# A nanobody against a Lar family restriction alleviation protein

The starting design was a nanobody (VHH) modelled against a Lar family restriction alleviation protein from Streptomycetaceae, with all three CDRs meeting a patch of strands and loops. All structures and binding effects here are computed, and only experiments could confirm them.

Target sequence: MQALKASWGDWMAAFQQRYDRLPRTAPDVRCPNCGARELNLTFCGLPADRVGYASFWCDGCLTGIHLSRCAVPDDVPMDSVHTPVEERTAHTPNYVLVWPTDEDE

Starting design: QVQLVESGGGLVQAGGSLRLSCGASGTTSGIILMGWYRQASGKQRELVASITIGGTIKYADSVKGRFTISRDNAKNTVYLQMNSLKPEDTAVYYCKAVDARGEELNEYWGQGTQVTVSS

A model of the two together, with the target as the first chain:
Amino acid sequence: MQALKASWGDWMAAFQQRYDRLPRTAPDVRCPNCGARELNLTFCGLPADRVGYASFWCDGCLTGIHLSRCAVPDDVPMDSVHTPVEERTAHTPNYVLVWPTDEDE
Amino acid sequence: QVQLVESGGGLVQAGGSLRLSCGASGTTSGIILMGWYRQASGKQRELVASITIGGTIKYADSVKGRFTISRDNAKNTVYLQMNSLKPEDTAVYYCKAVDARGEELNEYWGQGTQVTVSS
């Protein structure tokens, strides 16, 4: 049994693949950490301005990243930060955050 | 806190041009978007143009080809060049900035500058 510990760079590459395909889900992109086809990408922010933060994680290993300064394409669903959490469409689990190292910065 | 100061509004005849400026001051390191909204008398405030920190630009359909938003990369200053002005462009123009820190997003507005386009 092999445990994979994907780096920030590996997660950013997977994010970019998913982001470039939006609004499509890109189900062929596998989790960089565990290989599962369980990647999720959600946005929350200001829908009129199309900016916010992204949560990107794998349900298979509950690991992922958080990007606090994203532009969101016009035809991509997103929640408003002004919507109460219980009324939002995205249900983001608690997942382990991968952080940049000093070298990744 | 972010403070926004607009300038450049005024009275102009149809077909003319104006250039609006908006400078941001205060704690500006988290600004991810600056832009312009306008509100004509009796109407809702609407987006005119915005530019993100990454350079993504958005325009209202009604101003495409006539208005140009730009940003001074060394300053937190945004400009709106308004050409071929029409009477329907008459409105109060508001500068907006969006600041992001983690999951906290804050919106800031200027006090507005009047643009009046006479026929």

Numbering is sequential along each chain and follows no antibody scheme. In CDR1, I32 rested against target V51 and R69, and L33 against target D49 and V51. Target D49 also took a hydrogen bond from framework Y37 and a salt bridge from K96 of CDR3, while K58 of CDR2 paired with target D74. Further along CDR3, V98, L105 and E107 gathered around target L46, and E103 lay across target Y53 and H66.

Each round made one or more replacements in the best design so far.

## Contacts across the three CDRs

Round 1 tried I32L, at a side chain touching target V51 and R69. The model indicated that this binder should bind about as avidly as the starting design, which was kept. Leucine met the same two residues, as might be expected of a hydrophobic side chain of equal size, although binder L105 lost touch with target V51.

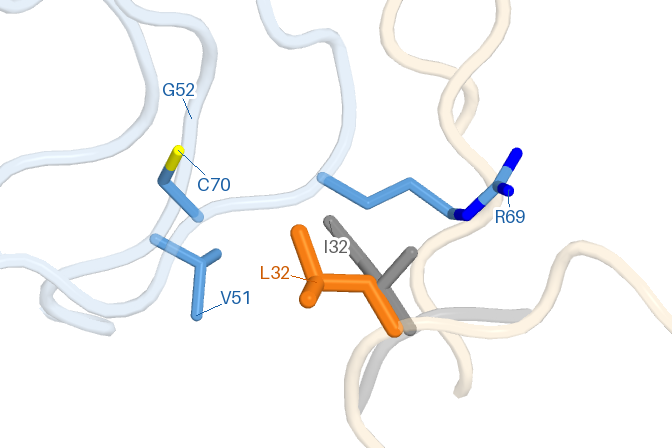
I32L, with the old side chain in gray, the new one in orange and target V51, G52, R69 and C70 in blue. The close-ups each come from a single predicted structure, whose polar contacts are dashed; the discussion ignores those that don't recur across predictions.

Round 2 changed the binder by K58N+V98I+G102Y+E103R. K58 had paired with target D74, V98 had touched target L46, and E103 had covered target Y53 and H66, which G102 only grazed. Severe impairment of binding was predicted. The variant could not be placed reliably, so its contacts were unknown; removing a salt-bridge partner and crowding CDR3 were both possible causes.

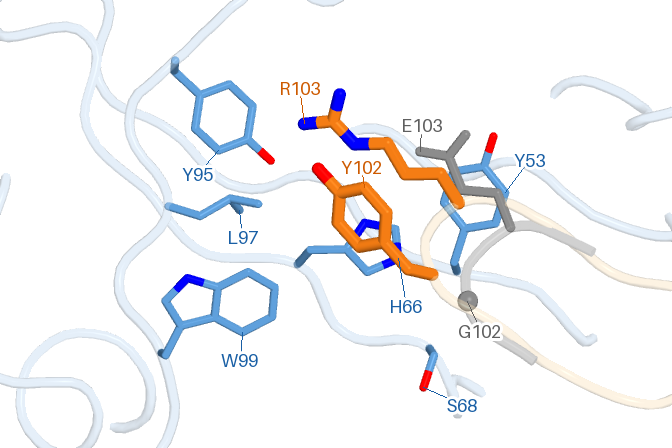
E103R and G102Y beside target Y53, H66, S68 and W99.

Round 3 introduced L33N+L105S, where L33 had touched target D49 and V51, and L105 target G45, L46 and V51. The pair sharply decreased predicted affinity, and no dependable binding mode emerged. Small polar side chains probably could not supply the hydrophobic cover that the leucines had given this patch.

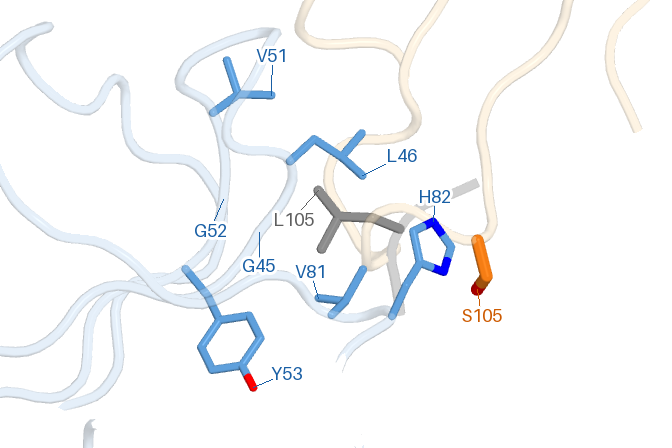
L105S, laid onto the earlier design's pose, near target G45, L46, V51 and V81.

Round 4 tested E107Y. The glutamate had leaned on target L46, close to the like charge of target D49. In the model, the replacement seemed strongly unfavorable to binding and left the nanobody's placement uncertain. Removing a nearby negative charge might have been expected to help, and the contacts did not explain the loss.

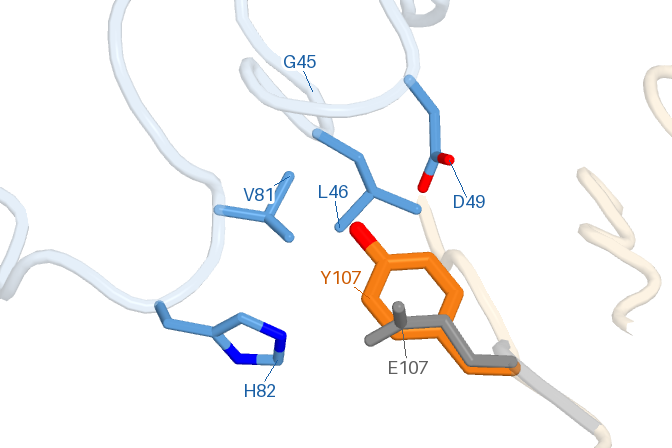
E107Y, laid onto the earlier design's pose, near target L46, D49 and H82.

## Around target R69 and D49

Round 5 made G54F in CDR2, where glycine had no consistent contact with the target. This binder was predicted to bind more avidly than the starting design and became the best design so far. The new ring lay against target R69, C70 and A71, probably burying loop surface that glycine could not reach.

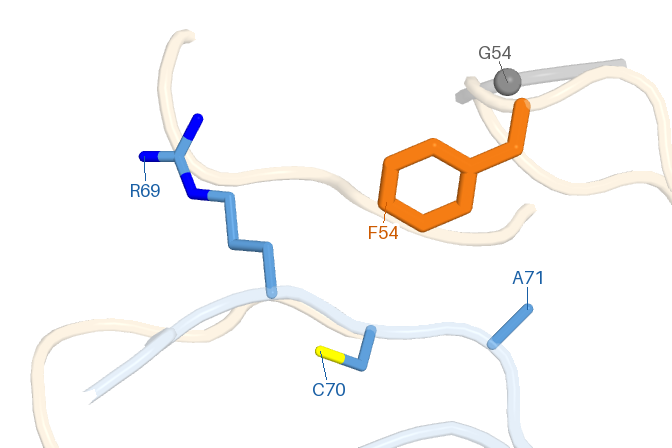
G54F beside target R69, C70 and A71.

Round 6 changed that design by A100G, removing a methyl group from a residue that had only brushed target S68 and R69. Essentially no net effect on binding was computed, and the replacement was not kept. Glycine brushed the same residues, and binder G102 gained a backbone hydrogen bond to target H66. The methyl group appeared to matter little.

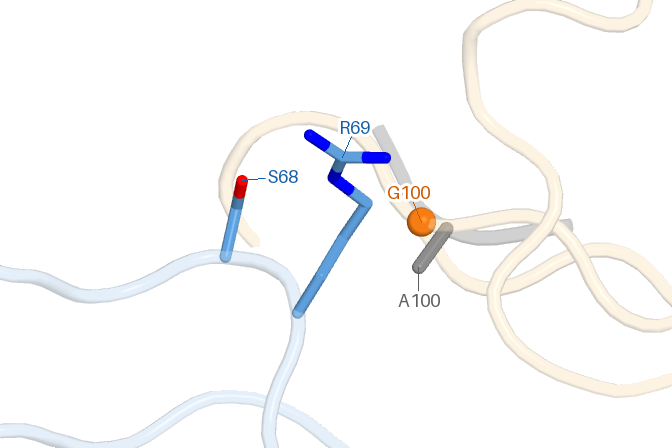
A100G beside target S68 and R69.

Round 7 introduced G30K+K96T. G30 had lightly touched target R69, and K96 had formed the salt bridge to target D49. Predicted affinity fell steeply, with no trustworthy model of the complex. Loss of the salt bridge was the likeliest reason, though a new lysine near target R69 could also have been repelled.

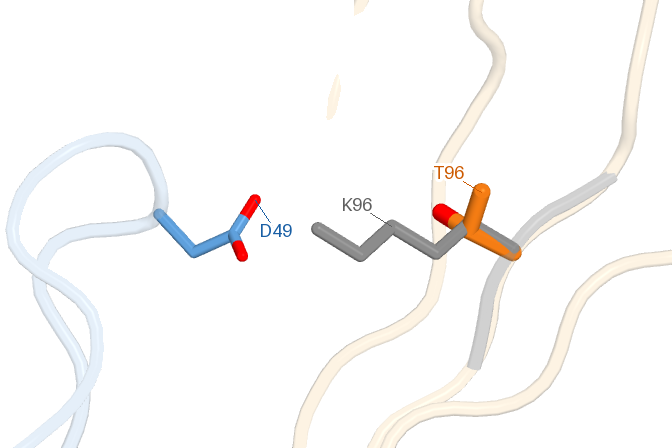
K96T, laid onto the earlier design's pose, with target D49.

## Target D74 and the surface beside L46

Round 8 tested K58R+L105I. K58 had paired with target D74, while L105 had lain against target G45, L46, V51 and G52. The combination seemed favorable to modelled binding and was carried forward with G54F.

R58 preserved the salt bridge and also reached target R50, and I105 exchanged target V51 for V81. Elsewhere, binder I32 picked up target C70, and the G102 backbone bonded to target H66. Arginine's longer reach and isoleucine's different branching may each have improved the fit while conserving charge and hydrophobicity, but their contributions could not be separated.

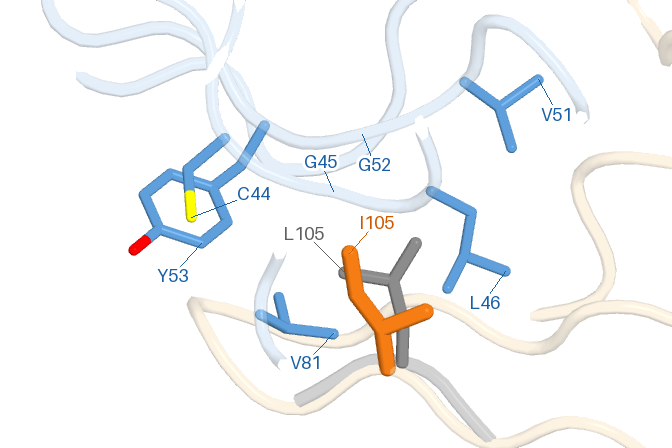
L105I among target G45, L46, V51, G52 and V81.

## CDR1, CDR2 and the tip of CDR3

Round 9 made S29R+I32W+T56V+E103I. The S29 backbone had bonded to target R69, I32 had touched target V51, R69 and C70, T56 had grazed target A71, and E103 had covered target Y53 and H66. This binder was expected to bind far less avidly than the best design so far.

R29 made no lasting contact, W32 traded target C70 for G52, V56 stayed marginal, and I103 only skimmed target Y53. Binder F54 also lost target C70, and G102 its hydrogen bond. The bulky tryptophan may have disturbed the surrounding fit, though any of the four could have contributed.

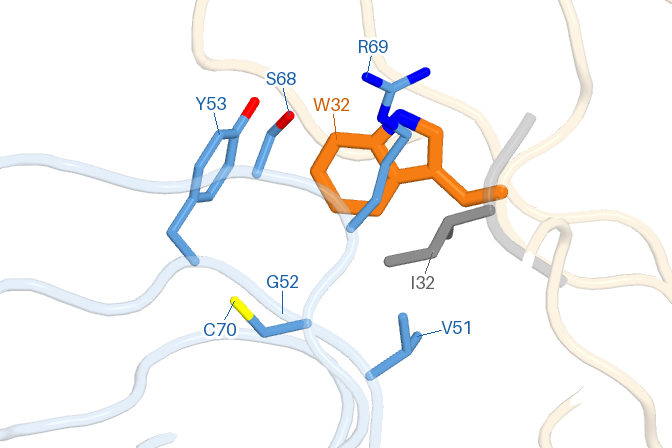
I32W among target V51, G52, R69 and C70.

Round 10 changed the binder by G30M+I31W+F54I+G102L. G30 and I31 had been at the fringe of target R69, F54 had rested on target R69 and C70, and the G102 backbone had bonded to target H66. A large impairment of predicted binding followed.

L102 kept that bond, but the larger CDR1 side chains gained nothing and I54 merely brushed target A71. Binder S29 lost its bond to target R69, and I32 its contact with target C70. A looser hold on this target loop was a plausible cause.

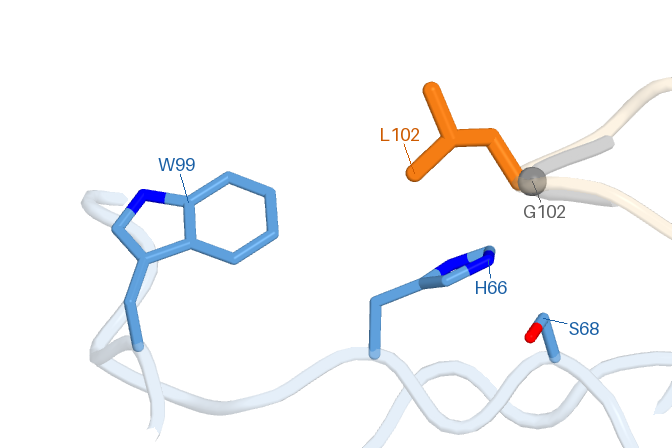
G102L beside target H66, S68 and W99.

Round 11 introduced F54I+K96S+G102R+E103Y. These positions had supplied the ring on target R69 and C70, the salt bridge to target D49, and the contacts with target H66 and Y53. Computed affinity decreased greatly, and the model settled on no reliable arrangement. As in round 7, target D49 had been deprived of its lysine partner, which may have compounded the removal of the ring.

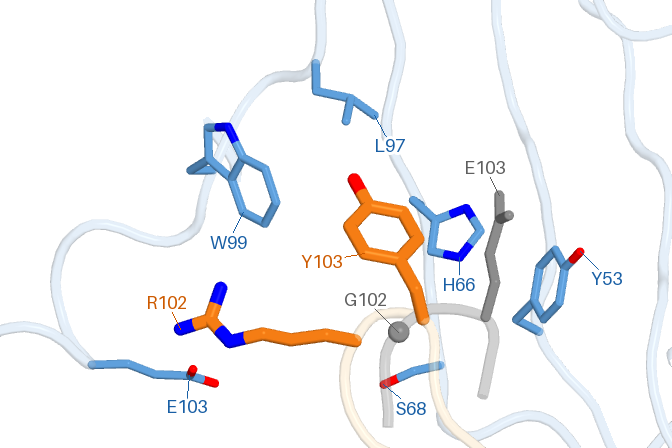
Binder G102R and E103Y near target Y53, H66, S68 and W99.

Round 12 tested I31W+K96N+G102L+I105W. I31 had grazed target R69, K96 had paired with target D49, G102 had bonded to target H66, and I105 had touched target G45, L46, G52 and V81. The set appeared highly unfavorable to predicted binding, and its contacts could not be assigned. Every variant lacking K96 fared this way, suggesting that the charge mattered, although it was never replaced alone.

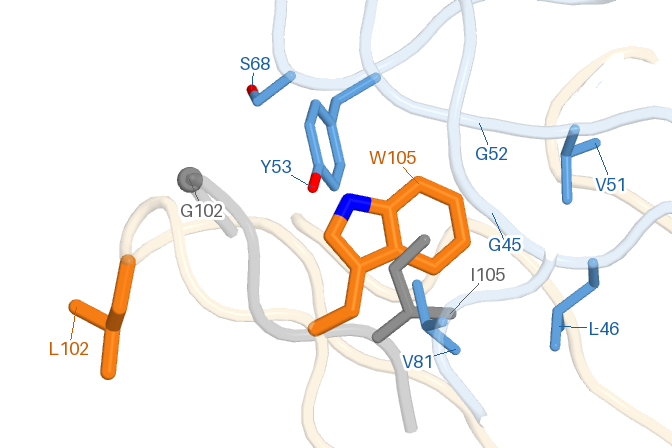
I105W and G102L with target L46, Y53, S68 and V81.

Round 13 made S29Q+A100G+R101N+E103F. The S29 backbone had bonded to target R69, A100 and R101 had skirted target S68, and E103 had lain on target Y53 and H66. By the model's estimate, this binder should bind more avidly than the best design so far, and all four replacements were kept.

F103 covered the same two residues, whose aromatic rings plausibly suited phenylalanine better than glutamate. Q29 lost steady contact and N101 remained peripheral, but the G100 backbone now bonded to target R69. Binder V98 gained target V51, I105 exchanged target G45 for Y53, and I32 lost target C70. A100G alone had been neutral in round 6, so the gain probably depended on the other replacements or on the changed background.

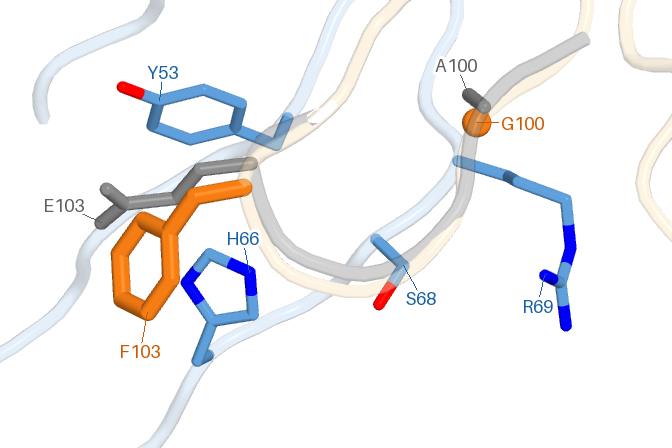
E103F and A100G beside target Y53, H66, S68 and R69.

## Around target V51 and Y53

Round 14 changed the binder by T56N+V98L. T56 had scarcely reached target A71, whereas V98 had sat against target L46 and V51. The computed result was a severe impairment of binding.

N56 remained marginal, and L98 touched target L46 and D49 but no longer V51. Binder L33 also lost target V51, and E107 lost a hydrogen bond to target H82. This pattern suggested that leucine was too long for the space at position 98.

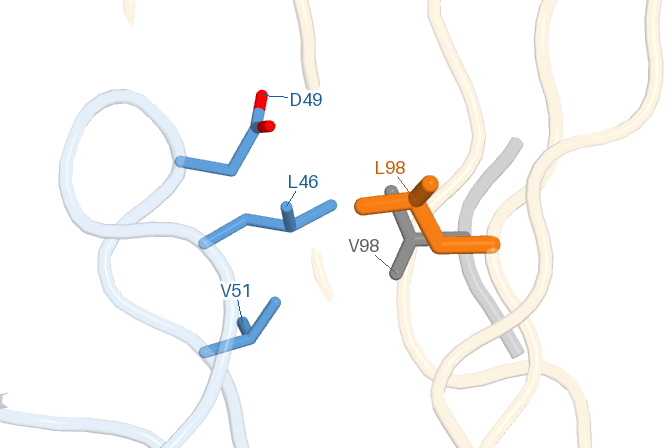
V98L among target L46, D49 and V51.

Round 15 introduced G30A+L33S+G100N+F103G. G30 had grazed target R69 and the G100 backbone had bonded to it; L33 had covered target D49 and V51, and F103 target Y53 and H66. Predicted affinity dropped sharply.

A30 changed little and N100 bonded to the backbone of target S68, but S33 hardly reached target V51 and G103 held no contact. Binder G102 lost its bond to target H66, and I105 lost target Y53. Stripping away two large hydrophobic side chains probably outweighed the new bond.

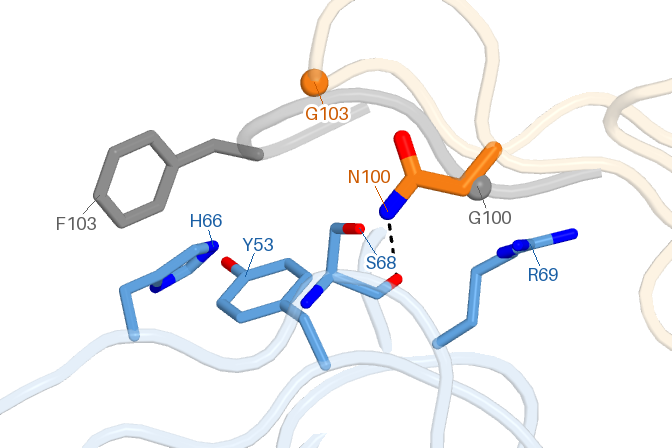
G100N and F103G with target Y53, H66, S68 and R69.

Round 16 tested I32T+G100M+G102Y+I105F. I32 had touched target V51 and R69, the two glycine backbones had bonded to target R69, H66 and S68, and I105 had met target L46, G52, Y53 and V81. The set seemed unfavorable to modelled binding.

The nanobody shifted, although T32 kept the same partners. M100 spread over target L46, V51, G52 and Y53, Y102 engaged target H66 and W99, and F105 reached target H82. Binder S50, T52 and F54 gained contacts at target D49 or V51, but Y37 lost its hydrogen bond, R58 its salt bridge and L33 its contact with target V51. The bulkier CDR3 apparently found new packing at the expense of established interactions.

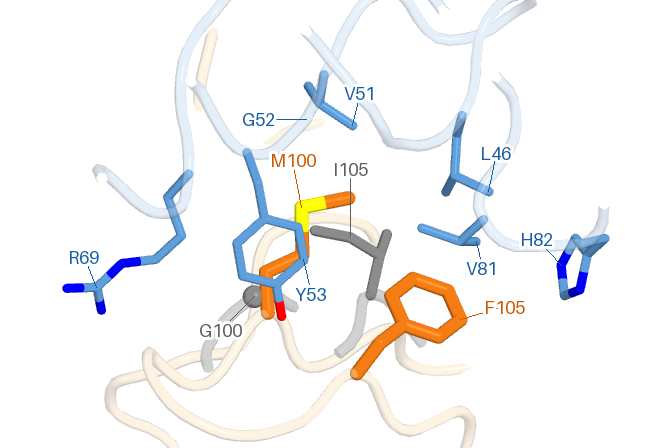
I105F and G100M among target L46, V51, Y53, V81 and H82.

Round 17 made L33P, at the leucine covering target D49 and V51. This binder was predicted to bind far less avidly than the best design so far, and it could not be positioned with confidence. Proline has less reach and no backbone NH, so it may have both removed packing and distorted the end of CDR1.

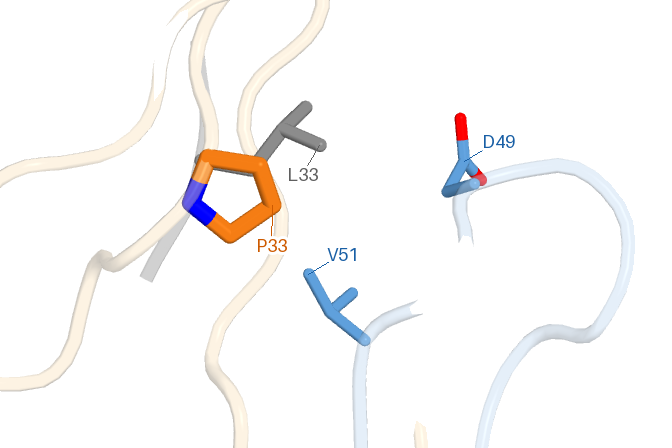
L33P, laid onto the earlier design's pose, with target D49 and V51.

Round 18 changed the binder by G100A+I105L, restoring two starting residues. G100 had bonded to target R69, and I105 had touched target L46, G52, Y53 and V81. Predicted binding was impaired.

A100 kept the backbone bond, but L105 gave up target Y53 and V81 for G45 and V51, and binder V98 lost target V51. Together with rounds 6 and 8, this hinted that isoleucine's shape suited position 105 better, though no variant isolated it.

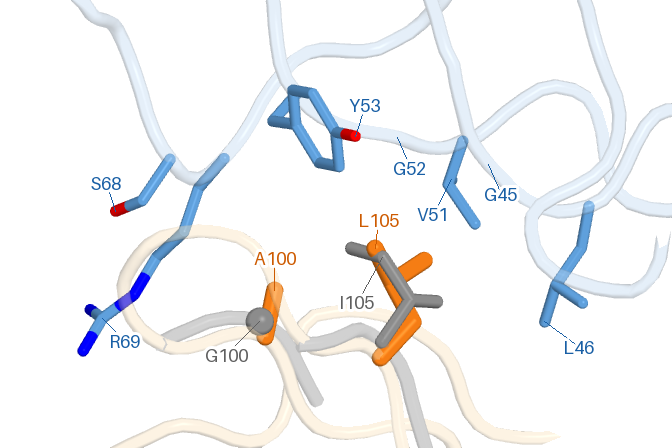
I105L and G100A with target L46, V51, Y53, S68 and R69.

## The whole interface

The best design overall came from round 13 and carried S29Q+G54F+K58R+A100G+R101N+E103F+L105I. It was predicted to bind far better than the starting design, with a confidently modelled interface.

Final design: QVQLVESGGGLVQAGGSLRLSCGASGTTQGIILMGWYRQASGKQRELVASITIFGTIRYADSVKGRFTISRDNAKNTVYLQMNSLKPEDTAVYYCKAVDGNGFEINEYWGQGTQVTVSS

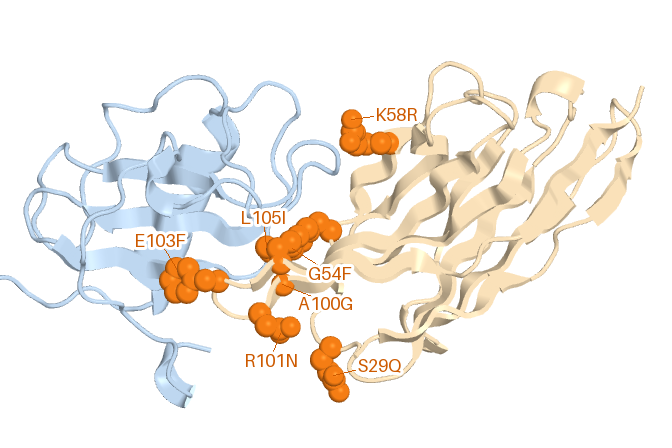
The final complex, with the target in pale blue, the binder in pale orange and side chains that differ from the start as orange spheres.

The predictions favored a binder that covered target L46 and V51 with medium-sized aliphatic side chains: I32, L33, V98 and I105, with leucine tolerated at 32. Aromatic rings flanked this core, F54 on the target's R69–A71 loop and F103 on target Y53 and H66, although only G54F showed its benefit as a single replacement. The target's acidic residues were matched with polar partners, binder K96 and Y37 for D49 and binder R58 for D74. Glycines at binder positions 100 and 102 sufficed for backbone bonds to target H66, S68 and R69, and E107, bonded to target H82, was much preferred to tyrosine.

The predictions disfavored proline at binder position 33, along with combinations that removed K96 or either ring, put small polar residues at 33 or 105, or enlarged the side chains at 32, 98 or 105. Added bulk was favored most clearly at position 54, where the binder faced target surface it had not yet used.